# Substitutions in a minibinder against glutathione S-transferase

The target is a glutathione S-transferase from Alphaproteobacteria.

Target sequence: MTLTLFHSPGSCSDGIAYLLAELDVPHHVHVVNLPKGEHLQDSYRAANPKGKVPALRRADGSILTEFQAISFWLGRSFPQAGLIGDDLEDQARILELMDFMVASVHMRGFTFMKVPQKFIPDAEAQKALRAHGRAEVEKGLRHLSAVLGDKDFLMGRLTLAEAPAIYLLRWAVAAKVDMPDNMHALHDRLMARPAAQIAFPDG

Starting binder sequence: GYESVEELVEEFEEYAEEARELLDAGDADAEEVEYYIEEAMRTLDQIMGDEDGFFHIYELTEDDLDDLAEVITEARNRLENR

A model of the two together, with the target as the first chain:
């Protein structure tokens, strides 16, 4: 049975779509229309009670959720591309980068920056939260810039860490977030890869 | 497929305009005004997106989103103060 990615194009699930393409893993895509609220419908929540994307239906029919868990499982299940890392220390550093990107830059940065109304109803508080979110994104991107240095990829080679990096960088470019030149270069480098063209046929 | 952000903004503006016209007329049923305010709010939630994805991020700025939210706030204030 083939893997199925529950995916909303333009969302953070872009990172798993990209990862599947880098690993050259056969899969189906089931589009979950976030703008129309399909993630909140009973039909989707029967498969994934959390109502989130990404989610991965595996060959045995089980559903795996959470970006980090899905990435790790894919990297371990399809190790031929070498994205999982060479040893325990390498794998831990890859997971450290991914966790920072998802938990801090995405969830504490972009989420506050873009959808503060999900957290607080007061308009003035929303503006403050939005400004805080933008500052957290910019700070996080400066940290990733320092990690990247003059390397081509965060760990010095392509790893699972690039899965969250590509969706965050796509968001950062679209929102015109202030970020260092090497982060713009990383964005361009990742988007030029064949896997990105497969995952994002519309750009 | 789903509606483009441009289409959603137009839909939002139509609902907001209906609410404004009813409030301008001065004799509208409060439930009718509230219906259009609620429809504008639902459309705005679609525009803003969700924690997993902000597809508006490609087409609208934070200031644009604040401007749309202000339209709702103003309509609610008028309804409550009439």
């Amino acid at each position: 049975m083939t893997l199925t990615l529950f995916h909303s194009p333009g969302s953070c699930s872009d990172g798993i779509a990209y990862l599947l393409a880098e690993l050259d893993v056969p899969h189906h895509v089931h589009v979950v229309n976030l703008p129309k609220g399909e993630h909140l419908q009973d039909s989707y929540r029967a498969a994934n009670p959390k109502g989130k994307v990404p989610a991965l239906r595996r060959a045995d029919g089980s559903i795996l959720t959470e970006f980090q868990a899905i990435s790790f499982w894919l990297g371990r299940s399809f190790p031929q591309a070498g994205l999982i890392g060479d040893d325990l220390e390498d794998q831990a550093r890859i997971l450290e980068l991914m966790d920072f990107m998802v938990a801090s830059v995405h969830m504490r940065g972009f989420t506050f920056m873009k959808v503060p109304q999900k957290f607080i109803p007061d308009a003035e508080a929303q503006k403050a939260l939005r400004a805080h979110g933008r500052a957290e994104v910019e700070k996080g991107l400066r940290h990733l810039s320092a990690v990247l240095g003059d390397k081509d990829f965060l760990m010095g080679r392509l790893t699972l860490a690039e899965a969250p990096a590509i969706y965050l960088l796509r968001w950062a470019v679209a929102a015109k977030v202030d970020m260092p030149d090497n982060m713009h270069a990383l964005h361009d480098r990742l988007m030029a890869r064949p896997a990105a063209q497969i995952a994002f046929p519309d750009g | 497929g789903y509606e483009s952000v441009e289409e959603l903004v137009e839909e939002f503006e139509e609902y907001a305009e209906e609410a404004r016209e009813l409030l301008d007329a001065g004799d509208a049923d409060a439930e009718e005004v509230e219906y259009y305010i609620e429809e504008a709010m639902r459309t705005l939630d679609q525009i803003m997106g969700d924690e997993d994805g902000f597809f508006h991020i490609y087409e609208l700025t934070e200031d644009d989103l604040d401007d749309l939210a202000e339209v709702i706030t103003e309509a609610r204030n008028r309804l409550e103060n009439r």

Every structure and outcome here is a computed prediction of how the two proteins meet, and none comes from a laboratory measurement.

## 1. E62D

What happens when E62D shortens an acidic side chain in the binder's third helix?

The modelled interaction gets stronger. Like the glutamate, the aspartate rests against target R130 and forms a salt bridge with target R134, so the local contacts do not explain the gain. Elsewhere, binder D52 picks up a salt bridge to target K52, which may contribute. This mutant becomes the parent, the design on which substitutions are made and against which they are judged.

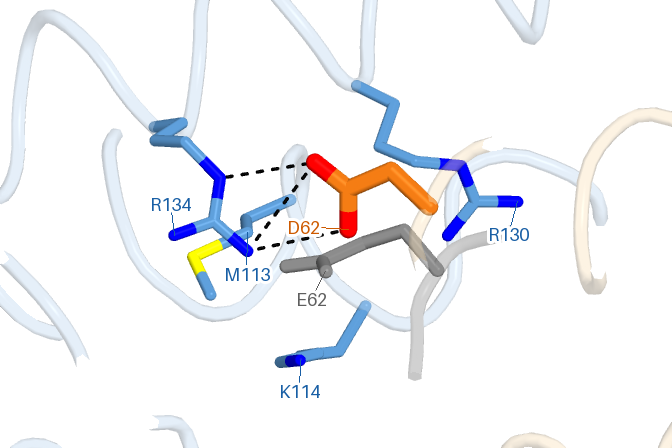
E62D beside target K114, R130 and R134, with the old side chain in gray, the new one in orange and the target's residues in blue. Here and below, any dashes link polar atoms that lie close in one sampled model; the discussion ignores those that don't recur across predictions.

## 2. Y58E

How does the binder respond when Y58E turns an aromatic loop residue into an acid?

The substitution is expected to enhance affinity, and it is carried forward. Either side chain lies against target A174, so that contact does not seem to need a ring. Binder D45 gains a salt bridge to target K118 and binder E51 meets target F119, suggesting that the benefit is partly indirect.

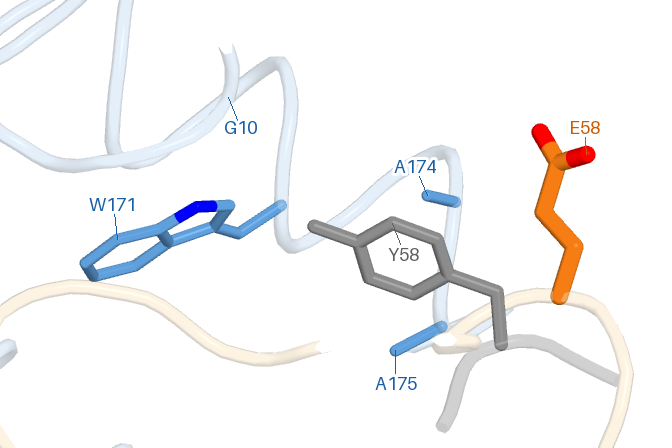
Y58E with target W171, A174 and A175.

## 3. D52S and I57K

What comes of pairing D52S with I57K in the same binder loop?

The modelled interaction gets much weaker, and the parent stays. Serine keeps the backbone hydrogen bond to target C12 but loses the aspartate's packing against target C12, K52 and V53, along with its hydrogen bond to the V53 backbone. Binder I57 lies against the nonpolar target residues W171, A174 and A175, whereas the charged lysine only grazes A174.

Binder D45 also loses its salt bridge to target K118, and binder D50 lets go of target H39. Either substitution could be costly, and this mutant cannot separate them.

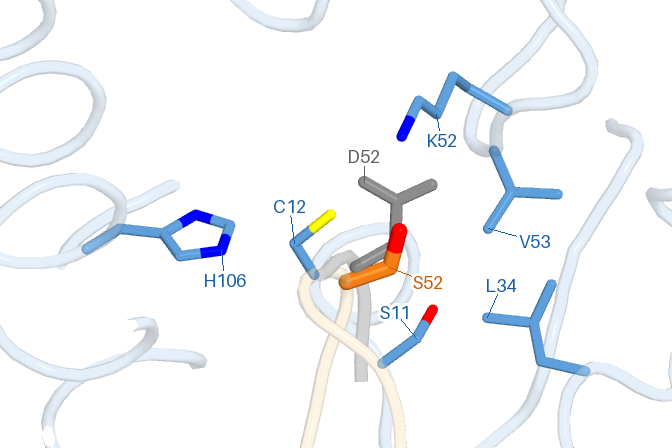
D52S with target C12, K52, V53 and H106.

## 4. G49A

Does adding a methyl group to the binder loop, through G49A, make a difference?

It is expected to reduce affinity sharply and is not kept. The glycine only brushes target V115, Q117 and K118, and the alanine only K118. Nearby, however, the binder loses D45's salt bridge to target K118, D50's hydrogen bond to target H39 and E51's contact with target F119. Glycine allows backbone shapes that alanine disfavors, so it may be what lets these neighbors reach their partners.

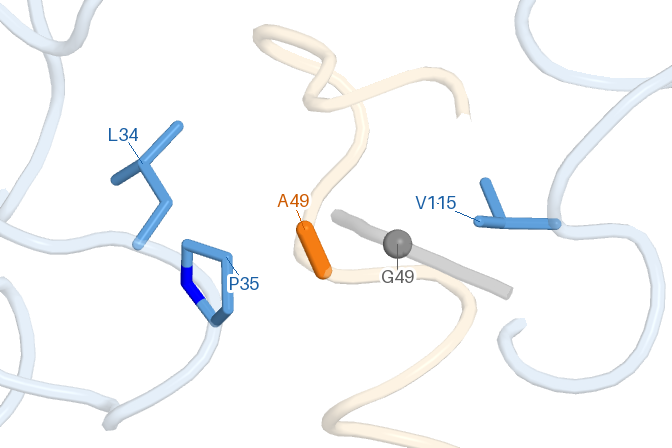
G49A with target L34, P35 and V115.

## 5. E51W

What if E51W places a large aromatic side chain in that loop?

The modelled interaction becomes far weaker, so the parent keeps E51. The glutamate forms a salt bridge with target K52, makes a backbone hydrogen bond to target H106 and sits against target M107 and F119. The prediction gives no reliable placement for the tryptophan, which leaves lost charge pairing and excess bulk as plausible but unconfirmed causes.

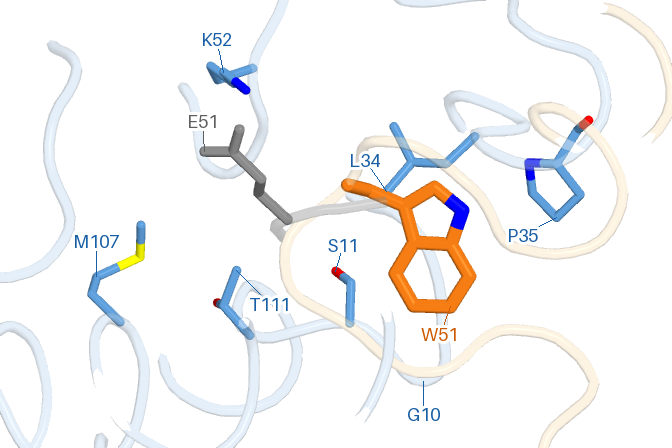
E51W with target K52, M107 and T111.

## 6. D62Y

How does tyrosine compare with aspartate in the binder mutant D62Y?

It is expected to reduce affinity greatly, and D62 stays. The aspartate touches target R130 and pairs with target R134, while the tyrosine's position is too uncertain to assign contacts. Both acids tried here form the salt bridge, which suggests that these arginines favor a negative partner.

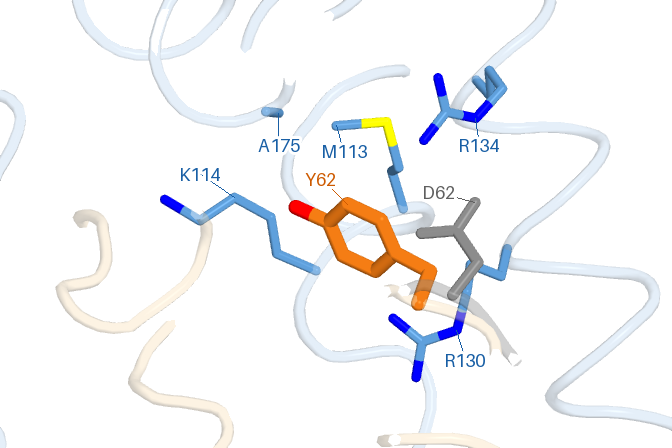
D62Y with target K114, R130 and R134.

## 7. Q46M

What does Q46M do by trading an amide for a nonpolar side chain in the binder's second helix?

Predicted affinity is about the same, and the parent is retained. Glutamine and methionine both merely skim target P35, so this position probably contributes little with either residue.

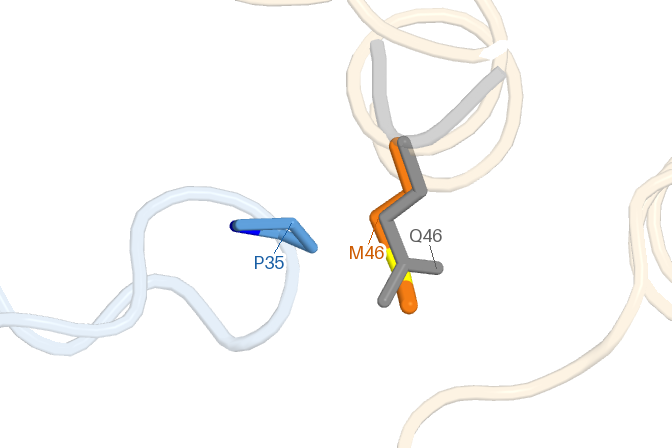
Q46M next to target P35.

## 8. M48A

What follows when M48A trims a side chain in the same helix to a methyl group?

The modelled interaction gets much stronger, making this mutant the new parent. The methionine presses against target Q117, whereas the alanine only lightly touches target K114, V115 and Q117. Binder L44 now reaches Q117, although binder E51 loses contact with target M107. Removing bulk may let the helix settle more comfortably against the target.

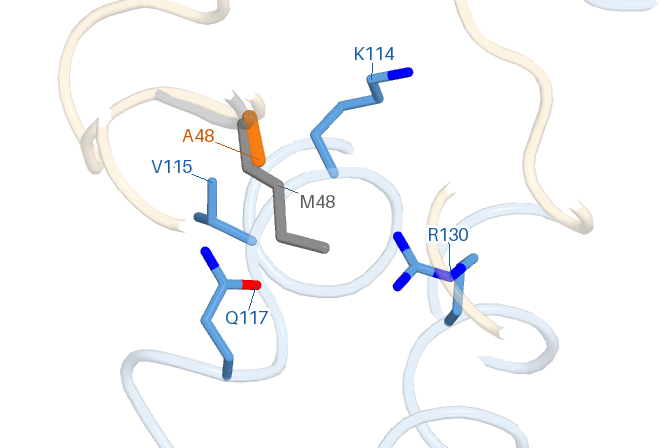
M48A with target K114, V115 and Q117.

## 9. Y2F

Does Y2F, which removes a hydroxyl near the binder's N-terminus, change anything?

The modelled interaction is essentially unchanged, and the substitution is not adopted. Tyrosine hydrogen-bonds to target N33 and lies against N33 and P35, while phenylalanine leans on target K36. Binder E51 regains target M107, and binder T73 gains a hydrogen bond to the backbone of target P121. The gains and losses may offset each other.

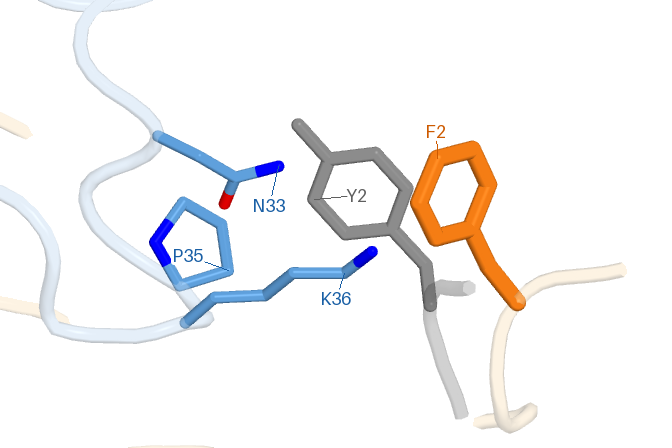
Y2F with target N33, P35 and K36.

## 10. A69S

What is the effect of adding a hydroxyl to the binder's third helix with A69S?

Affinity is expected to stay about level, so A69 remains. Alanine has only glancing contact with target A123 and Q126, while serine hydrogen-bonds to Q126. Binder E51 again meets target M107, and binder T73 bonds to the backbone of target P121. The new hydrogen bonds may do little more than replace bonds to water.

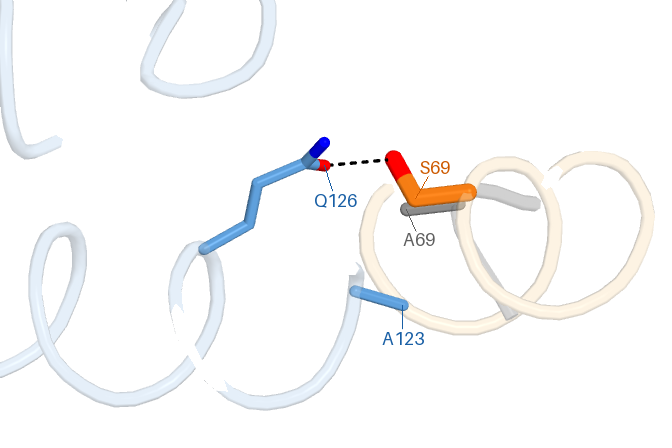
A69S with target A123 and Q126.

## 11. R76I

How does R76I, a swap from charged to nonpolar farther along that helix, turn out?

The modelled interaction holds roughly steady, and the parent is unchanged. The arginine hydrogen-bonds to the backbone of target P121, whereas the isoleucine makes no lasting contact with the target. Binder E51 gains contact with target M107, as does binder A69 with target A123. Either these compensate or the arginine's bond is worth little.

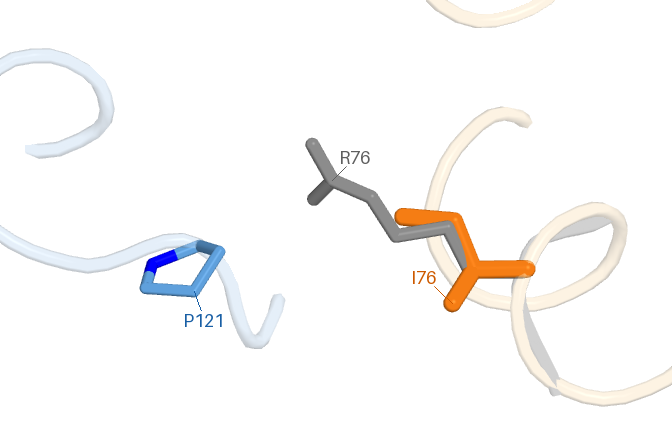
R76I near target P121.

## 12. D45N and E70D

What happens when D45N neutralizes one binder acid and E70D shortens another?

Together they are expected to reduce affinity, and neither is kept. Asparagine preserves the hydrogen bond to target Q117 but gives up the salt bridge and packing with target K118. Binder position 70 goes from grazing target A123 to a salt bridge with target K127.

Elsewhere, binder M41 meets target Q117 and binder F54 meets target H106. The binder also loses Y2's hydrogen bond to target N33, D52's salt bridge to target K52 and T73's hydrogen bond to the backbone of target A123. Losing the charge opposite K118 is a plausible cause, though neither substitution is tested alone.

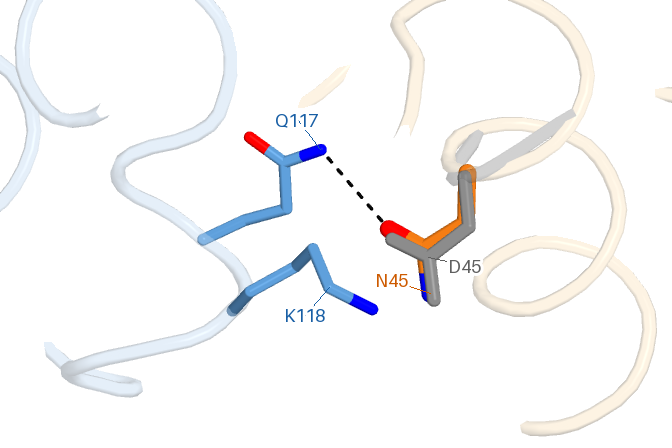
D45N with target Q117 and K118.

## 13. Y2N and L44M

How does the binder fare with Y2N near its N-terminus and L44M in its second helix?

The modelled interaction gets stronger, and both substitutions pass into the parent. Asparagine still touches target P35 but lacks the tyrosine's contacts with target N33. Methionine rests on target Q117, as leucine does. Binder E51 gains contact with target M107, and binder A69 with target A123. Those same gains accompany R76I without benefit, so the contacts do not clearly explain the result, and neither substitution can be credited alone.

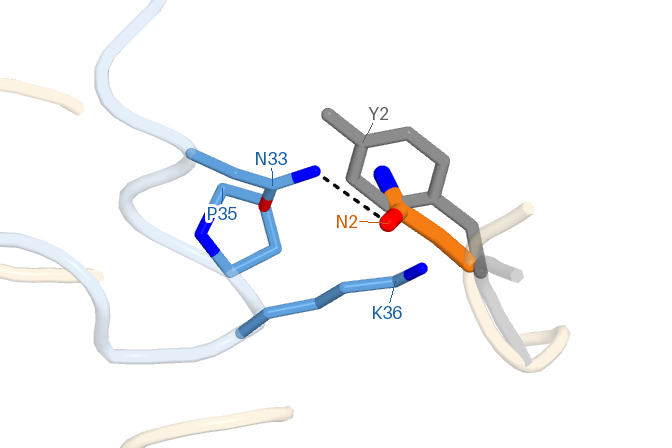
Y2N with target N33, P35 and K36.

## 14. G53H and D66E

What results from enlarging two binder residues with G53H and D66E?

The pair is expected to reduce affinity substantially, and the parent stands. Glycine sits at the fringe of target S11, L34 and W171. Histidine hydrogen-bonds to target S8 and the backbone of P9, and presses against target G10, S11, L34 and P35. Glutamate keeps the aspartate's contact with target K127 and salt bridge to target R130, and adds packing against R130.

Binder E51 gains packing and a backbone hydrogen bond with target T111, and binder D52 gains a hydrogen bond to target H106. However, binder D50, E51 and D52 lose their packing against target H39, M107 and K52, respectively. The histidine may displace the loop despite its new contacts, although a cost from D66E cannot be excluded.

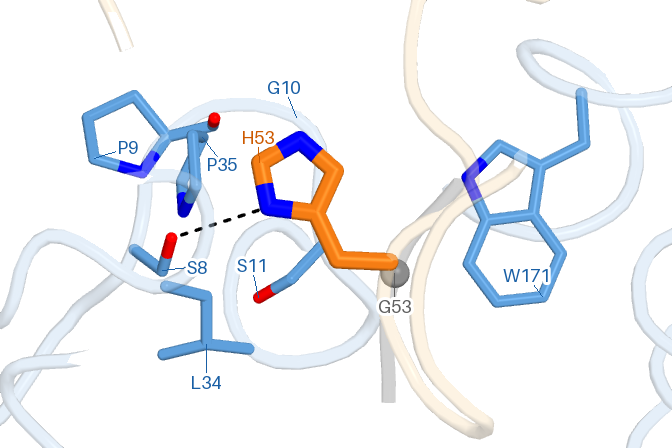
G53H with target S8, P9, G10, S11, L34 and P35.

## 15. D52E

What does lengthening the binder's loop aspartate with D52E do?

Predicted affinity hardly moves, so the parent keeps D52. Glutamate retains the backbone hydrogen bond to target C12, the packing against target C12, K52 and V53, and the salt bridge to K52. The hydrogen bond to the V53 backbone disappears, as does binder D50's packing against target H39. Charge and packing may matter more here than exact length.

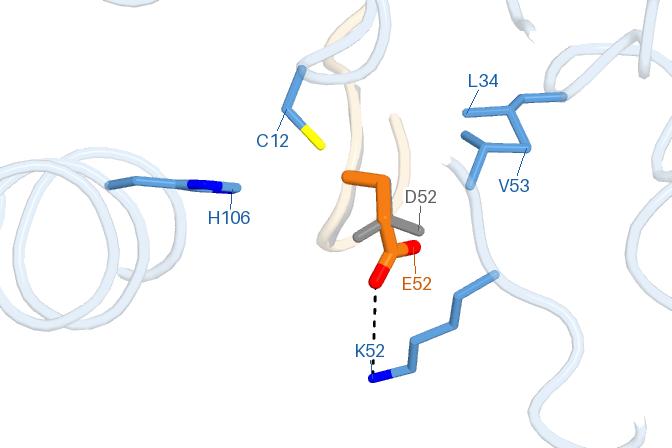
D52E with target C12, K52, V53 and H106.

## What the predictions favor

The best design overall is mutant 13, which carries Y2N, L44M, M48A, Y58E and E62D. Its interface is predicted with confidence, and its modelled interaction is much stronger than that of the starting binder.

Final binder sequence: GNESVEELVEEFEEYAEEARELLDAGDADAEEVEYYIEEAMRTMDQIAGDEDGFFHIEELTDDDLDDLAEVITEARNRLENR

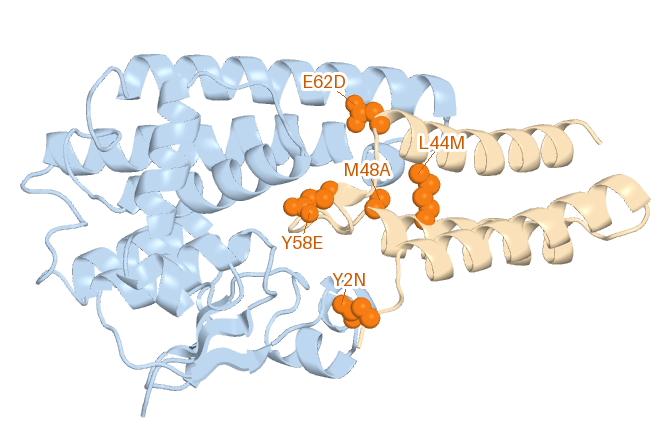
The whole final complex, with the target in pale blue, the binder in pale orange and the side chains that differ from the start as orange spheres.

The predictions favor acidic side chains facing the target's lysines and arginines: binder D45 and D50 at target K118, binder E51 and D52 at target K52, and binder D62 and D66 at target R134 and R130, respectively. Aspartate is preferred at position 62, while either acid serves at 52.

Nonpolar packing accompanies these charges. Binder F54 lies against target F110, T111, K114, V115 and W171, binder F55 against target L34 and P35, binder I57 against target A174 and A175, and binder L65 against target R130, though none of these is varied alone. The predictions also favor alanine at binder position 48, glycine at 49, glutamate at 58, and N2 together with M44. The single substitutions tried at 46, 69 and 76 make little difference.

They disfavor replacing the binder's acids at 51 or 62 with large aromatics, or adding even a methyl at 49. Less certainly, since the evidence comes from paired substitutions, they argue against removing the charge at 45 or 52, putting lysine at 57, or placing a bulky residue at 53.